# Designing a minibinder against a TusA family sulfurtransferase

The target is a sulfurtransferase TusA family protein from Sulfuritalea sp.

Target sequence: MTDNATVTLDTSGLPCPAPLLGAKKLVDDLQPGQVLKLISDCQGTADDLFAWAKYTGNQVLDSKKLADGKTAYLIQRAGSAAATPIAHVTLDMRGVSCPGPIVQAKKLLEGMKAGEVLQLVSDCPGSADDIVSWAKAGAAELLFSHETGKGIHEFYLRRK

Starting binder: QPLRYYRKSETFRELERVAREFLENLGDIRLIIRAARALIRFLREGPRSEEERRFARFIARLLAYAIAEYIRERRRRRQ

The two are predicted to dock like this:
């Protein structure tokens, strides 16, 4: 784990959701792009951080197991206020080879109303390229994308 | 049972919208009340996936913590 954090917070011994609450306090005081290193030993910390980061635009950059049941997290303060869109439909295509995820997303979008948003979750390596190419063809708009785990990507596609 | 897709209910989407605001400012009593109301409306319909259940539990735990902190702050100010 690269340790280029602006500040470190050790919440060892505190139950969930206290590590998240402490992390939020410090991250809110960081400048955009600055990084908090959070140390926690409650098992729910990763889930708490992912849920919080998704809706606030902050980013969990990395995590590393430490000794004694502790985990260190690197959390970056968002550079902009852009938030993850709120989807109408979720499609989970993890474990499906390319181009299966985009093929299924196309079918599903055809049945959705104009303006509705599909969240596509995919772990095949070509997903981003497939989606960019397809959006250029004009049937849907790619609003947002991000990586939410090792090799797992989420795409937010609006039906035109 | 293992569907690859589902349509989010309007109560869940409303919970997500309110939760976004609440997560930005956990000490705001108006957001606490709005998030609690949105959570109750969603729970009356019932979660339709494990992801929805997980999110509802997350928001419920944060609401409990935020309410407790709000009460502690009010008691401190009365002294």
């Amino acid at each position: 784990m690269t340790d280029n954090a602006t500040v470190t917070l050790d919440t060892s011994g505190l139950p969930c959701p206290a590590p998240l609450l402490g992390a939020k306090k410090l991250v809110d005081d960081l400048q955009p792009g600055q990084v908090l290193k959070l140390i926690s030993d409650c098992q729910g910390t990763a889930d708490d951080l992912f849920a919080w980061a998704k809706y606030t635009g902050n980013q969990v950059l990395d995590s590393k197991k430490l000794a004694d049941g502790k985990t260190a997290y690197l959390i970056q303060r968002a550079g902009s206020a852009a938030a993850t869109p709120i989807a109408h439909v979720t499609l989970d295509m993890r474990g499906v080879s390319c181009p299966g995820p985009i093929v299924q997303a196309k079918k599903l979008l055809e049945g959705m109303k104009a303006g509705e948003v599909l969240q596509l979750v995919s772990d095949c390596p070509g997903s981003a390229d497939d989606i960019v190419s397809w959006a250029k063809a004009g049937a849907a708009e790619l609003l947002f994308s991000h990586e939410t785990g090792k090799g797992i990507h989420e795409f937010y596609l609006r039906r035109k | 049972q293992p569907l690859r897709y589902y349509r989010k209910s309007e109560t869940f989407r409303e919970l997500e919208r309110v939760a976004r605001e609440f997560l930005e400012n956990l000490g705001d009593i108006r957001l606490i009340i709005r998030a609690a109301r949105a959570l109750i409306r969603f729970l009356r319909e019932g979660p339709r996936s494990e992801e929805e259940r997980r999110f509802a539990r997350f928001i419920a735990r944060l609401l409990a913590y935020a309410i407790a902190e709000y009460i502690r702050e009010r008691r401190r100010r009365r002294q």

All structures and changes in binding here are computational predictions, not measurements.

## Candidate 1

Binder Arg7 forms a salt bridge with target Glu116, and binder Glu16 hydrogen-bonds to target Tyr55. What happens with Arg7 to His and Glu16 to Tyr?

Result: The candidate comes out far behind in the prediction, so the starting design remains the parent sequence. Both new side chains touch the target, but the salt bridge and hydrogen bond are gone, and either loss may contribute.

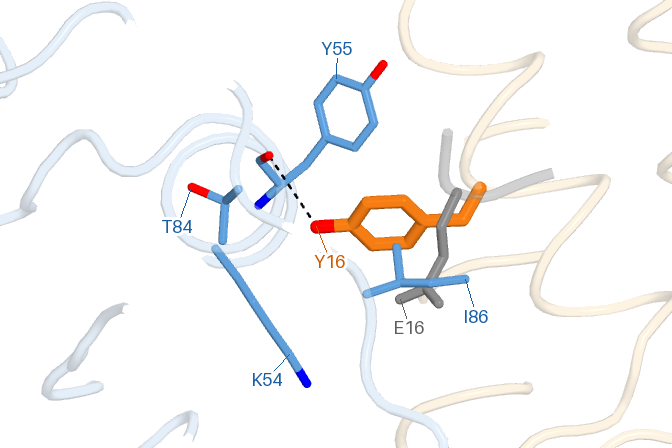
Glu16 to Tyr near target Tyr55 and Ile86, with the old side chain gray, the new one orange and target residues blue. In every panel, a dashed line is a polar contact in that particular model; some don't hold up in repeat predictions, and the text doesn't count them.

## Candidate 2

Binder Lys8 lies against target Ala87 and His88, Glu16 bonds to target Tyr55, and Ala64 has no lasting contact. How do Lys8 to Arg, Glu16 to Gln and Ala64 to Lys fare?

Result: They come out behind in the prediction. Gln16 keeps the hydrogen bond, and Lys64 stays clear of the target. Arg8 adds bonds to target Thr90 and Gln119 but nears target Lys54, where repulsion may offset them.

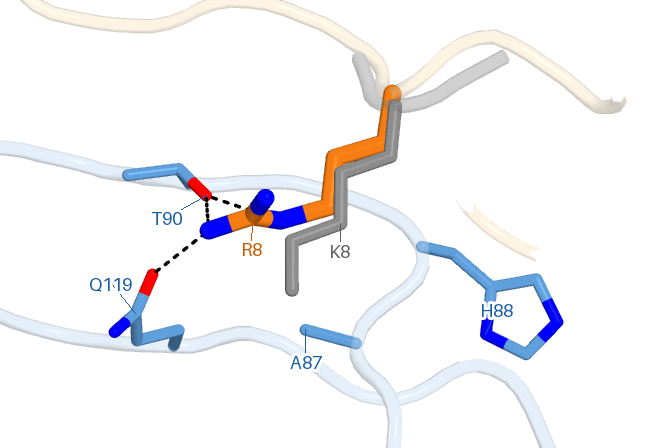
Lys8 to Arg beside target His88, Thr90 and Gln119.

## Candidate 3

Tyr5, in the binder's strand, rests on target Leu91 and Leu108, while binder Glu16 meets target Tyr55 and Ile86. What follows from Tyr5 to Leu and Glu16 to Trp?

Result: The prediction puts this pair behind. Leu5 reaches the same leucines, and Trp16 adds contact with target Thr84 but makes no hydrogen bond to Tyr55. Extra bulk may be a poor substitute for polar pairing.

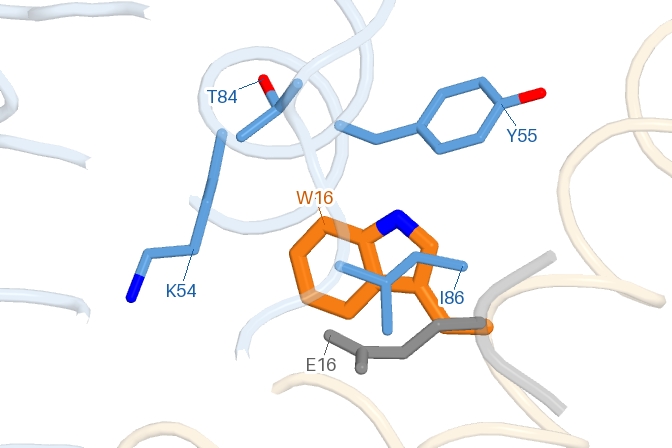
Glu16 to Trp near target Tyr55, Thr84 and Ile86.

## Candidate 4

Binder Tyr6 packs and pairs backbones with target Thr90, Glu16 bonds to target Tyr55, and Glu51 sits near the like-charged target Asp92. What about Tyr6 to Glu, Glu16 to Arg and Glu51 to Ser?

Result: This combination comes out far behind in the prediction. Glu6 keeps the backbone pairing without the packing, and Arg16 lacks the hydrogen bond. Those losses plausibly outweigh any relief from removing the charge at 51.

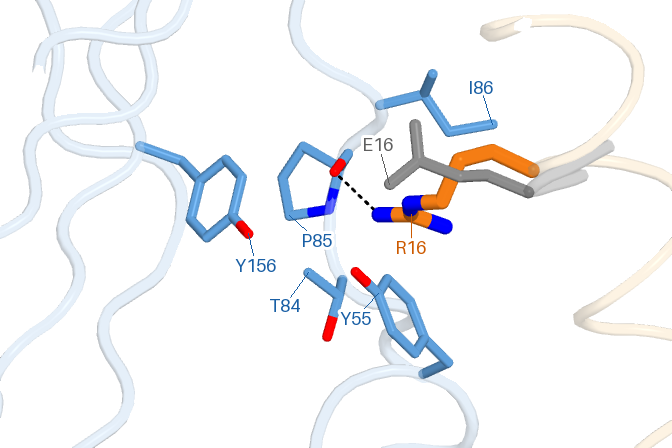
Glu16 to Arg near target Tyr55 and Ile86.

## Candidate 5

Binder Arg7 pairs with target Glu116, Arg13 hydrogen-bonds to the target's Ile86–His88 loop, and Leu26 touches target Lys24. Where do Arg7 to Met, Arg13 to His and Leu26 to Trp lead?

Result: They land far behind in the prediction, with no dependable binding arrangement. Histidine may be too short to replace arginine's bonds to the loop, but the cause cannot be isolated.

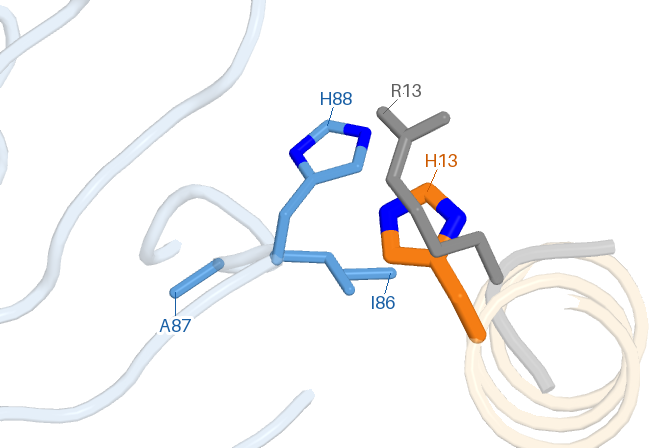
Arg13 to His beside target Ile86, Ala87 and His88.

## Candidate 6

Binder Lys8 pairs backbones with target His88, and Phe55, in the binder's third helix, leans on target Tyr55. What do Lys8 to Val and Phe55 to Val do?

Result: The candidate comes out about level in the prediction and is not kept. Val8 preserves the pairing, which needs no particular side chain, and adds contact with target Val89. Val55 only grazes the target. Binder Glu16 trades its Tyr55 bond for a salt bridge to target Lys54, so gains and losses may cancel.

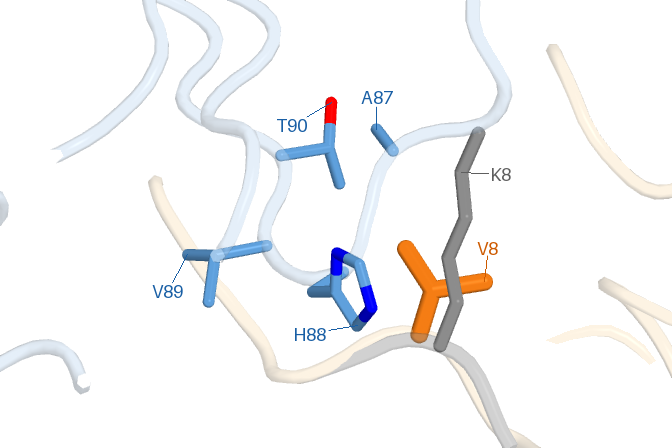
Lys8 to Val beside target Ala87, His88 and Val89.

## Candidate 7

Binder Leu26 and Phe55 cover target Lys24 and Tyr55, respectively. How does the design respond to Leu26 to Ala and Phe55 to Gly?

Result: It falls far behind in the prediction. Neither new residue holds a contact. Lost packing is a likely cause, and glycine may also loosen the helix.

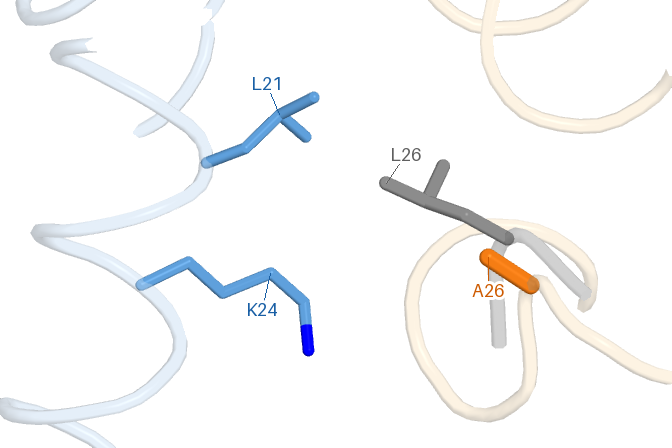
Leu26 to Ala near target Leu21 and Lys24.

## Candidate 8

Binder Phe58 nestles among target Leu20, Asp48, Ala51 and Trp52, and binder Arg61 forms a salt bridge with that Asp48. What comes of Phe58 to Ile and Arg61 to Val?

Result: The pair comes out behind in the prediction. Ile58 touches target Asp47 and Ala51 but misses Leu20 and Trp52, suggesting it underfills the site. Val61 meets target Pro17 and cannot form the salt bridge.

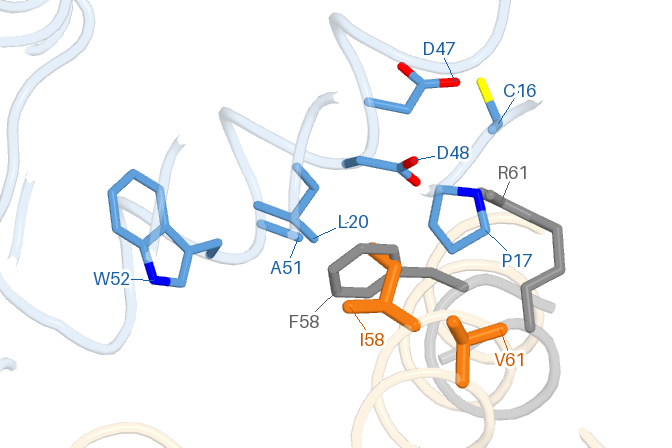
Phe58 to Ile and Arg61 to Val near target Pro17, Asp48 and Trp52.

## Candidate 9

Binder Arg4 bonds to the backbone of target Asp92, Arg20 to those of target Tyr55 and Thr84, and Leu23 packs against target Trp52 and Tyr55. How do Arg4 to Lys, Arg20 to Lys and Leu23 to Ile compare?

Result: The prediction leaves them far behind. Both lysines keep only part of the arginines' bonding, and Ile23 loses Tyr55. Despite similar chemistry, the changed shapes may fit less well.

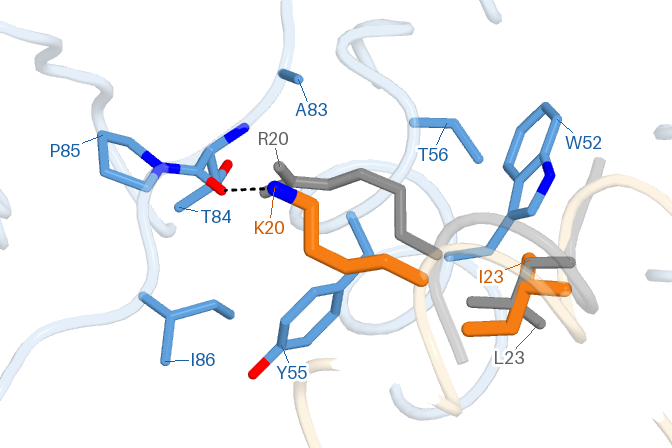
Arg20 to Lys and Leu23 to Ile near target Trp52, Tyr55 and Thr84.

## Candidate 10

Binder Phe58 reaches target Leu20 and Trp52, while binder Arg61 pairs with target Asp48. What happens with Phe58 to Tyr and Arg61 to Lys?

Result: This candidate comes out far behind in the prediction. Lys61 retains the salt bridge. Tyr58 hydrogen-bonds to Asp48's backbone but leaves Leu20 and Trp52, suggesting that a hydroxyl suits this nonpolar site poorly.

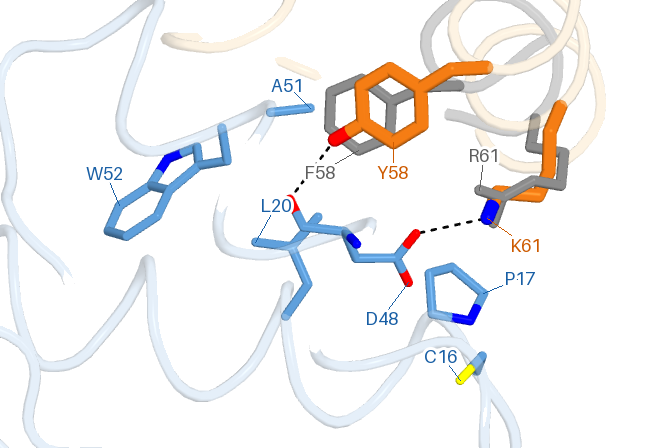
Phe58 to Tyr and Arg61 to Lys near target Leu20, Asp48 and Trp52.

## Candidate 11

Binder Arg7 and Arg61 form salt bridges with target Glu116 and Asp48. What is the effect of Arg7 to Trp and Arg61 to Tyr?

Result: The prediction is roughly a tie, and the parent sequence stays. Trp7 spreads across target His88, Val89, Met112 and Glu116. Tyr61 rests on target Pro17 and bonds to the backbone of target Cys16. These contacts apparently compensate for the salt bridges.

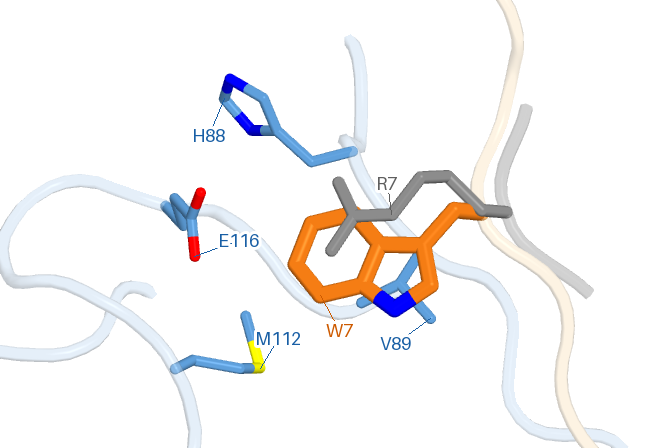
Arg7 to Trp among target His88, Val89, Met112 and Glu116.

## Candidate 12

Binder Asn25 brushes target Lys24, and Tyr65, in the binder's third helix, lies on target Pro17 and Leu21. What about Asn25 to Asp and Tyr65 to Glu?

Result: The candidate comes out ahead in the prediction and becomes the parent sequence. Both new residues keep the same partners, so the contacts do not explain the gain. Added negative charge might suit nearby target Lys24, though no salt bridge appears.

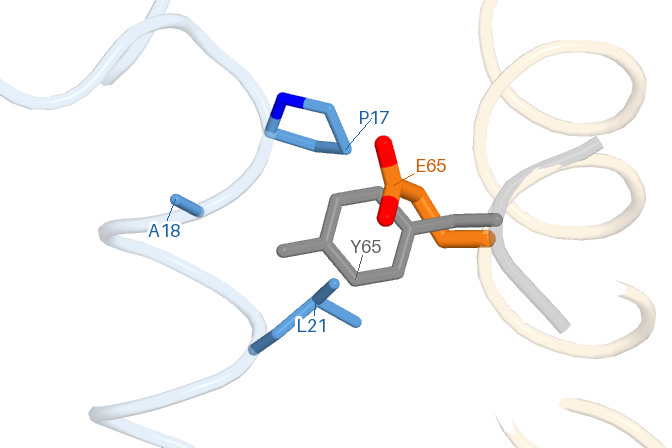
Tyr65 to Glu beside target Pro17 and Leu21.

## Candidate 13

In this parent sequence, binder Arg4 bonds to the backbones of target Asp92 and Arg94, and Arg20 to that of target Thr84. How do Arg4 to Lys and Arg20 to Lys fare by themselves?

Result: They come out about even in the prediction and are not adopted. Lys4 keeps the backbone pairing with Asp92, and Lys20 keeps the Thr84 bond. This points to Leu23 to Ile as the main cost in candidate 9, although the parent sequences differ.

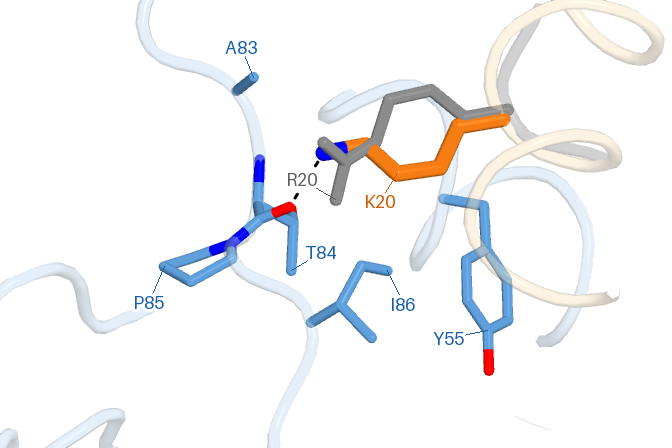
Arg20 to Lys near target Tyr55, Thr84 and Ile86.

## Candidate 14

Binder Arg7 pairs with target Glu116, Glu16 bonds to target Tyr55, and Arg17 skims target Ile86. What follows from Arg7 to Gln, Glu16 to Leu and Arg17 to Glu?

Result: In the prediction, they come out behind. Gln7 makes only glancing contact, while Leu16 and Glu17 rest on Ile86. The salt bridge and hydrogen bond vanish, probably without enough new packing to compensate.

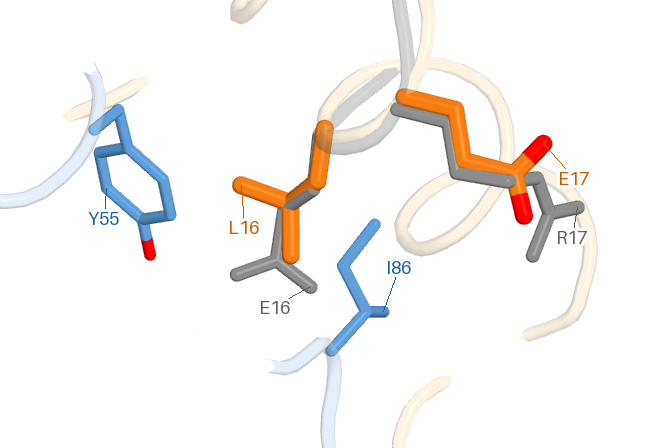
Glu16 to Leu and Arg17 to Glu near target Tyr55 and Ile86.

## Candidate 15

Binder Glu16 sits against target Tyr55 and Ile86, while binder Glu51 now has no stable partner. Where do Glu16 to Thr and Glu51 to Met leave the design?

Result: It ends up far behind in the prediction, without a reliable placement on the target. Short, branched threonine may reach poorly and weaken the first helix, though Met51 could also contribute.

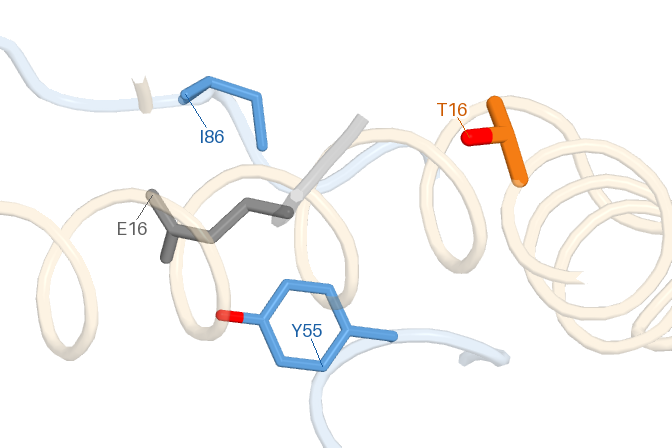
Glu16 to Thr, overlaid on the parent sequence's pose, near target Tyr55 and Ile86.

## Candidate 16

Binder Arg7, Lys8 and Glu16 engage target Glu116, His88 and Tyr55, respectively. What do Arg7 to Phe, Lys8 to Asn and Glu16 to Phe bring?

Result: The trio comes out far behind in the prediction. Asn8 adds bonds to target Ala87 and Thr90, but the phenylalanines offer only packing. Unedited binder Arg13 also loses its hydrogen bonds to the target's Ile86–His88 loop, which may be a substantial cost.

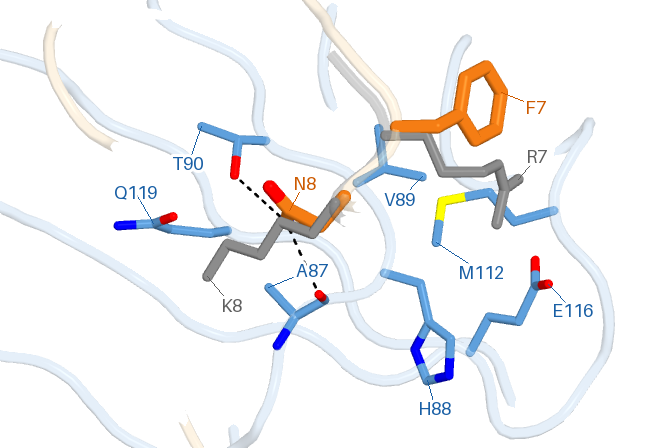
Lys8 to Asn and Arg7 to Phe near target His88, Val89 and Thr90.

## Candidate 17

Binder Glu24 touches target Thr56 and bonds through its backbone to target Lys24. Binder Leu26 also meets Lys24, while Ile40, in the second helix, has no persistent contact. How about Glu24 to Leu, Leu26 to Met and Ile40 to Arg?

Result: These edits come out ahead in the prediction and are carried into the parent sequence. Leu24 stays on Thr56 without the backbone bond, Met26 extends to target Leu21, and Arg40 remains off the interface. Broader nonpolar packing may help, but no edit can be credited alone.

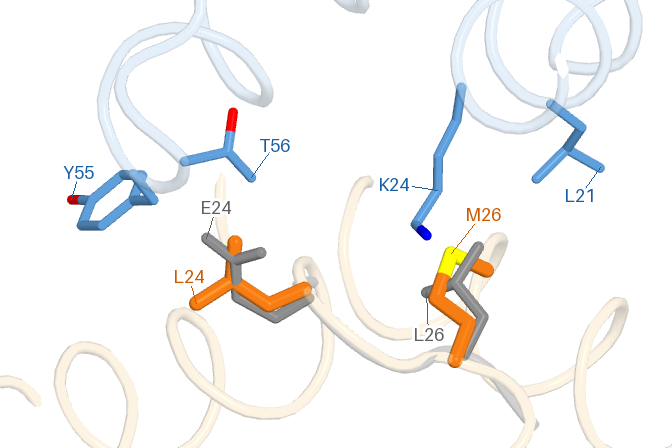
Glu24 to Leu and Leu26 to Met near target Leu21, Lys24 and Thr56.

## Candidate 18

Binder Arg7 pairs with target Glu116, Phe58 meets target Leu20 and Trp52, and Leu62 covers target Pro17, Leu20 and Leu21. What happens with Arg7 to Tyr, Phe58 to Leu and Leu62 to Arg?

Result: The prediction places them far behind and yields no trustworthy complex. Putting a charge against that nonpolar patch is a plausible cause, perhaps compounded by losing the ring at 58.

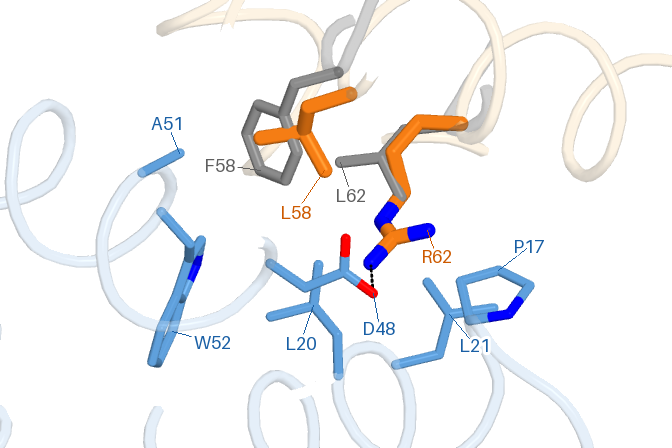
Leu62 to Arg and Phe58 to Leu near target Leu20, Leu21 and Trp52.

## Candidate 19

Binder Leu23 lies against target Trp52 and Tyr55, and binder Leu62 against target Pro17, Leu20 and Leu21. What comes of Leu23 to Arg and Leu62 to Lys?

Result: They come out far behind in the prediction, and the binder's position is uncertain. Both put charges where leucines meet nonpolar surface, and shielding those charges from water is probably costly.

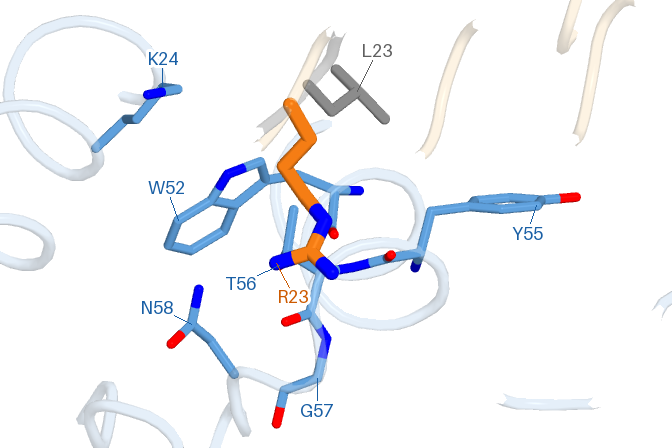
Leu23 to Arg, overlaid on the parent sequence's pose, near target Trp52 and Tyr55.

## What this target wants

Candidate 17 is the best design overall, far ahead of the start in the prediction, with a confidently modelled interface. It carries Glu24 to Leu, Asn25 to Asp, Leu26 to Met, Ile40 to Arg and Tyr65 to Glu.

Final binder: QPLRYYRKSETFRELERVAREFLLDMGDIRLIIRAARALRRFLREGPRSEEERRFARFIARLLAEAIAEYIRERRRRRQ

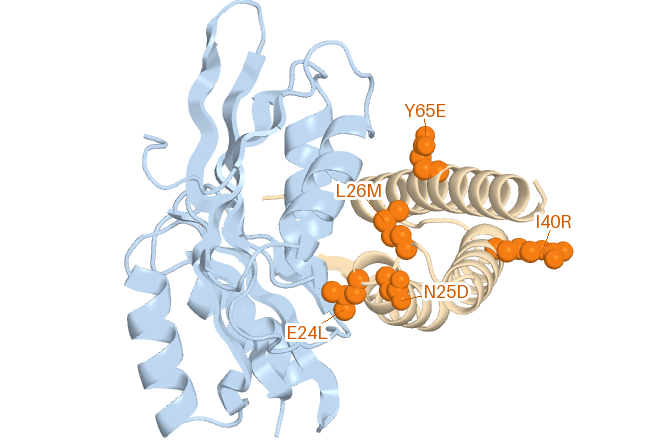
The final complex, with the target pale blue, the binder pale orange and side chains that differ from the start as orange spheres.

Because edits came in groups, preferences at single positions are inferences. The predictions favor a nonpolar core, with binder Leu23, Phe58 and Leu62 covering target Pro17, Leu20, Leu21, Trp52 and Tyr55. At its edge they favor the combination of binder Leu24 and Met26, along with the pair Asp25 and Glu65.

They also favor keeping the backbone pairing of binder residues 4, 6 and 8 with target Asp92, Thr90 and His88. Binder Arg13 bonds to the target's Ile86–His88 loop, and Glu16 suits target Tyr55, with every candidate that replaces it falling behind. Lysines appear acceptable at binder positions 4 and 20, and the salt bridges from 7 and 61 can be exchanged together for well-placed aromatic rings.

The predictions argue against charges at binder positions 23 and 62, isoleucine at 23, a smaller or more polar side chain at 58, and stripping positions 26 and 55 down together.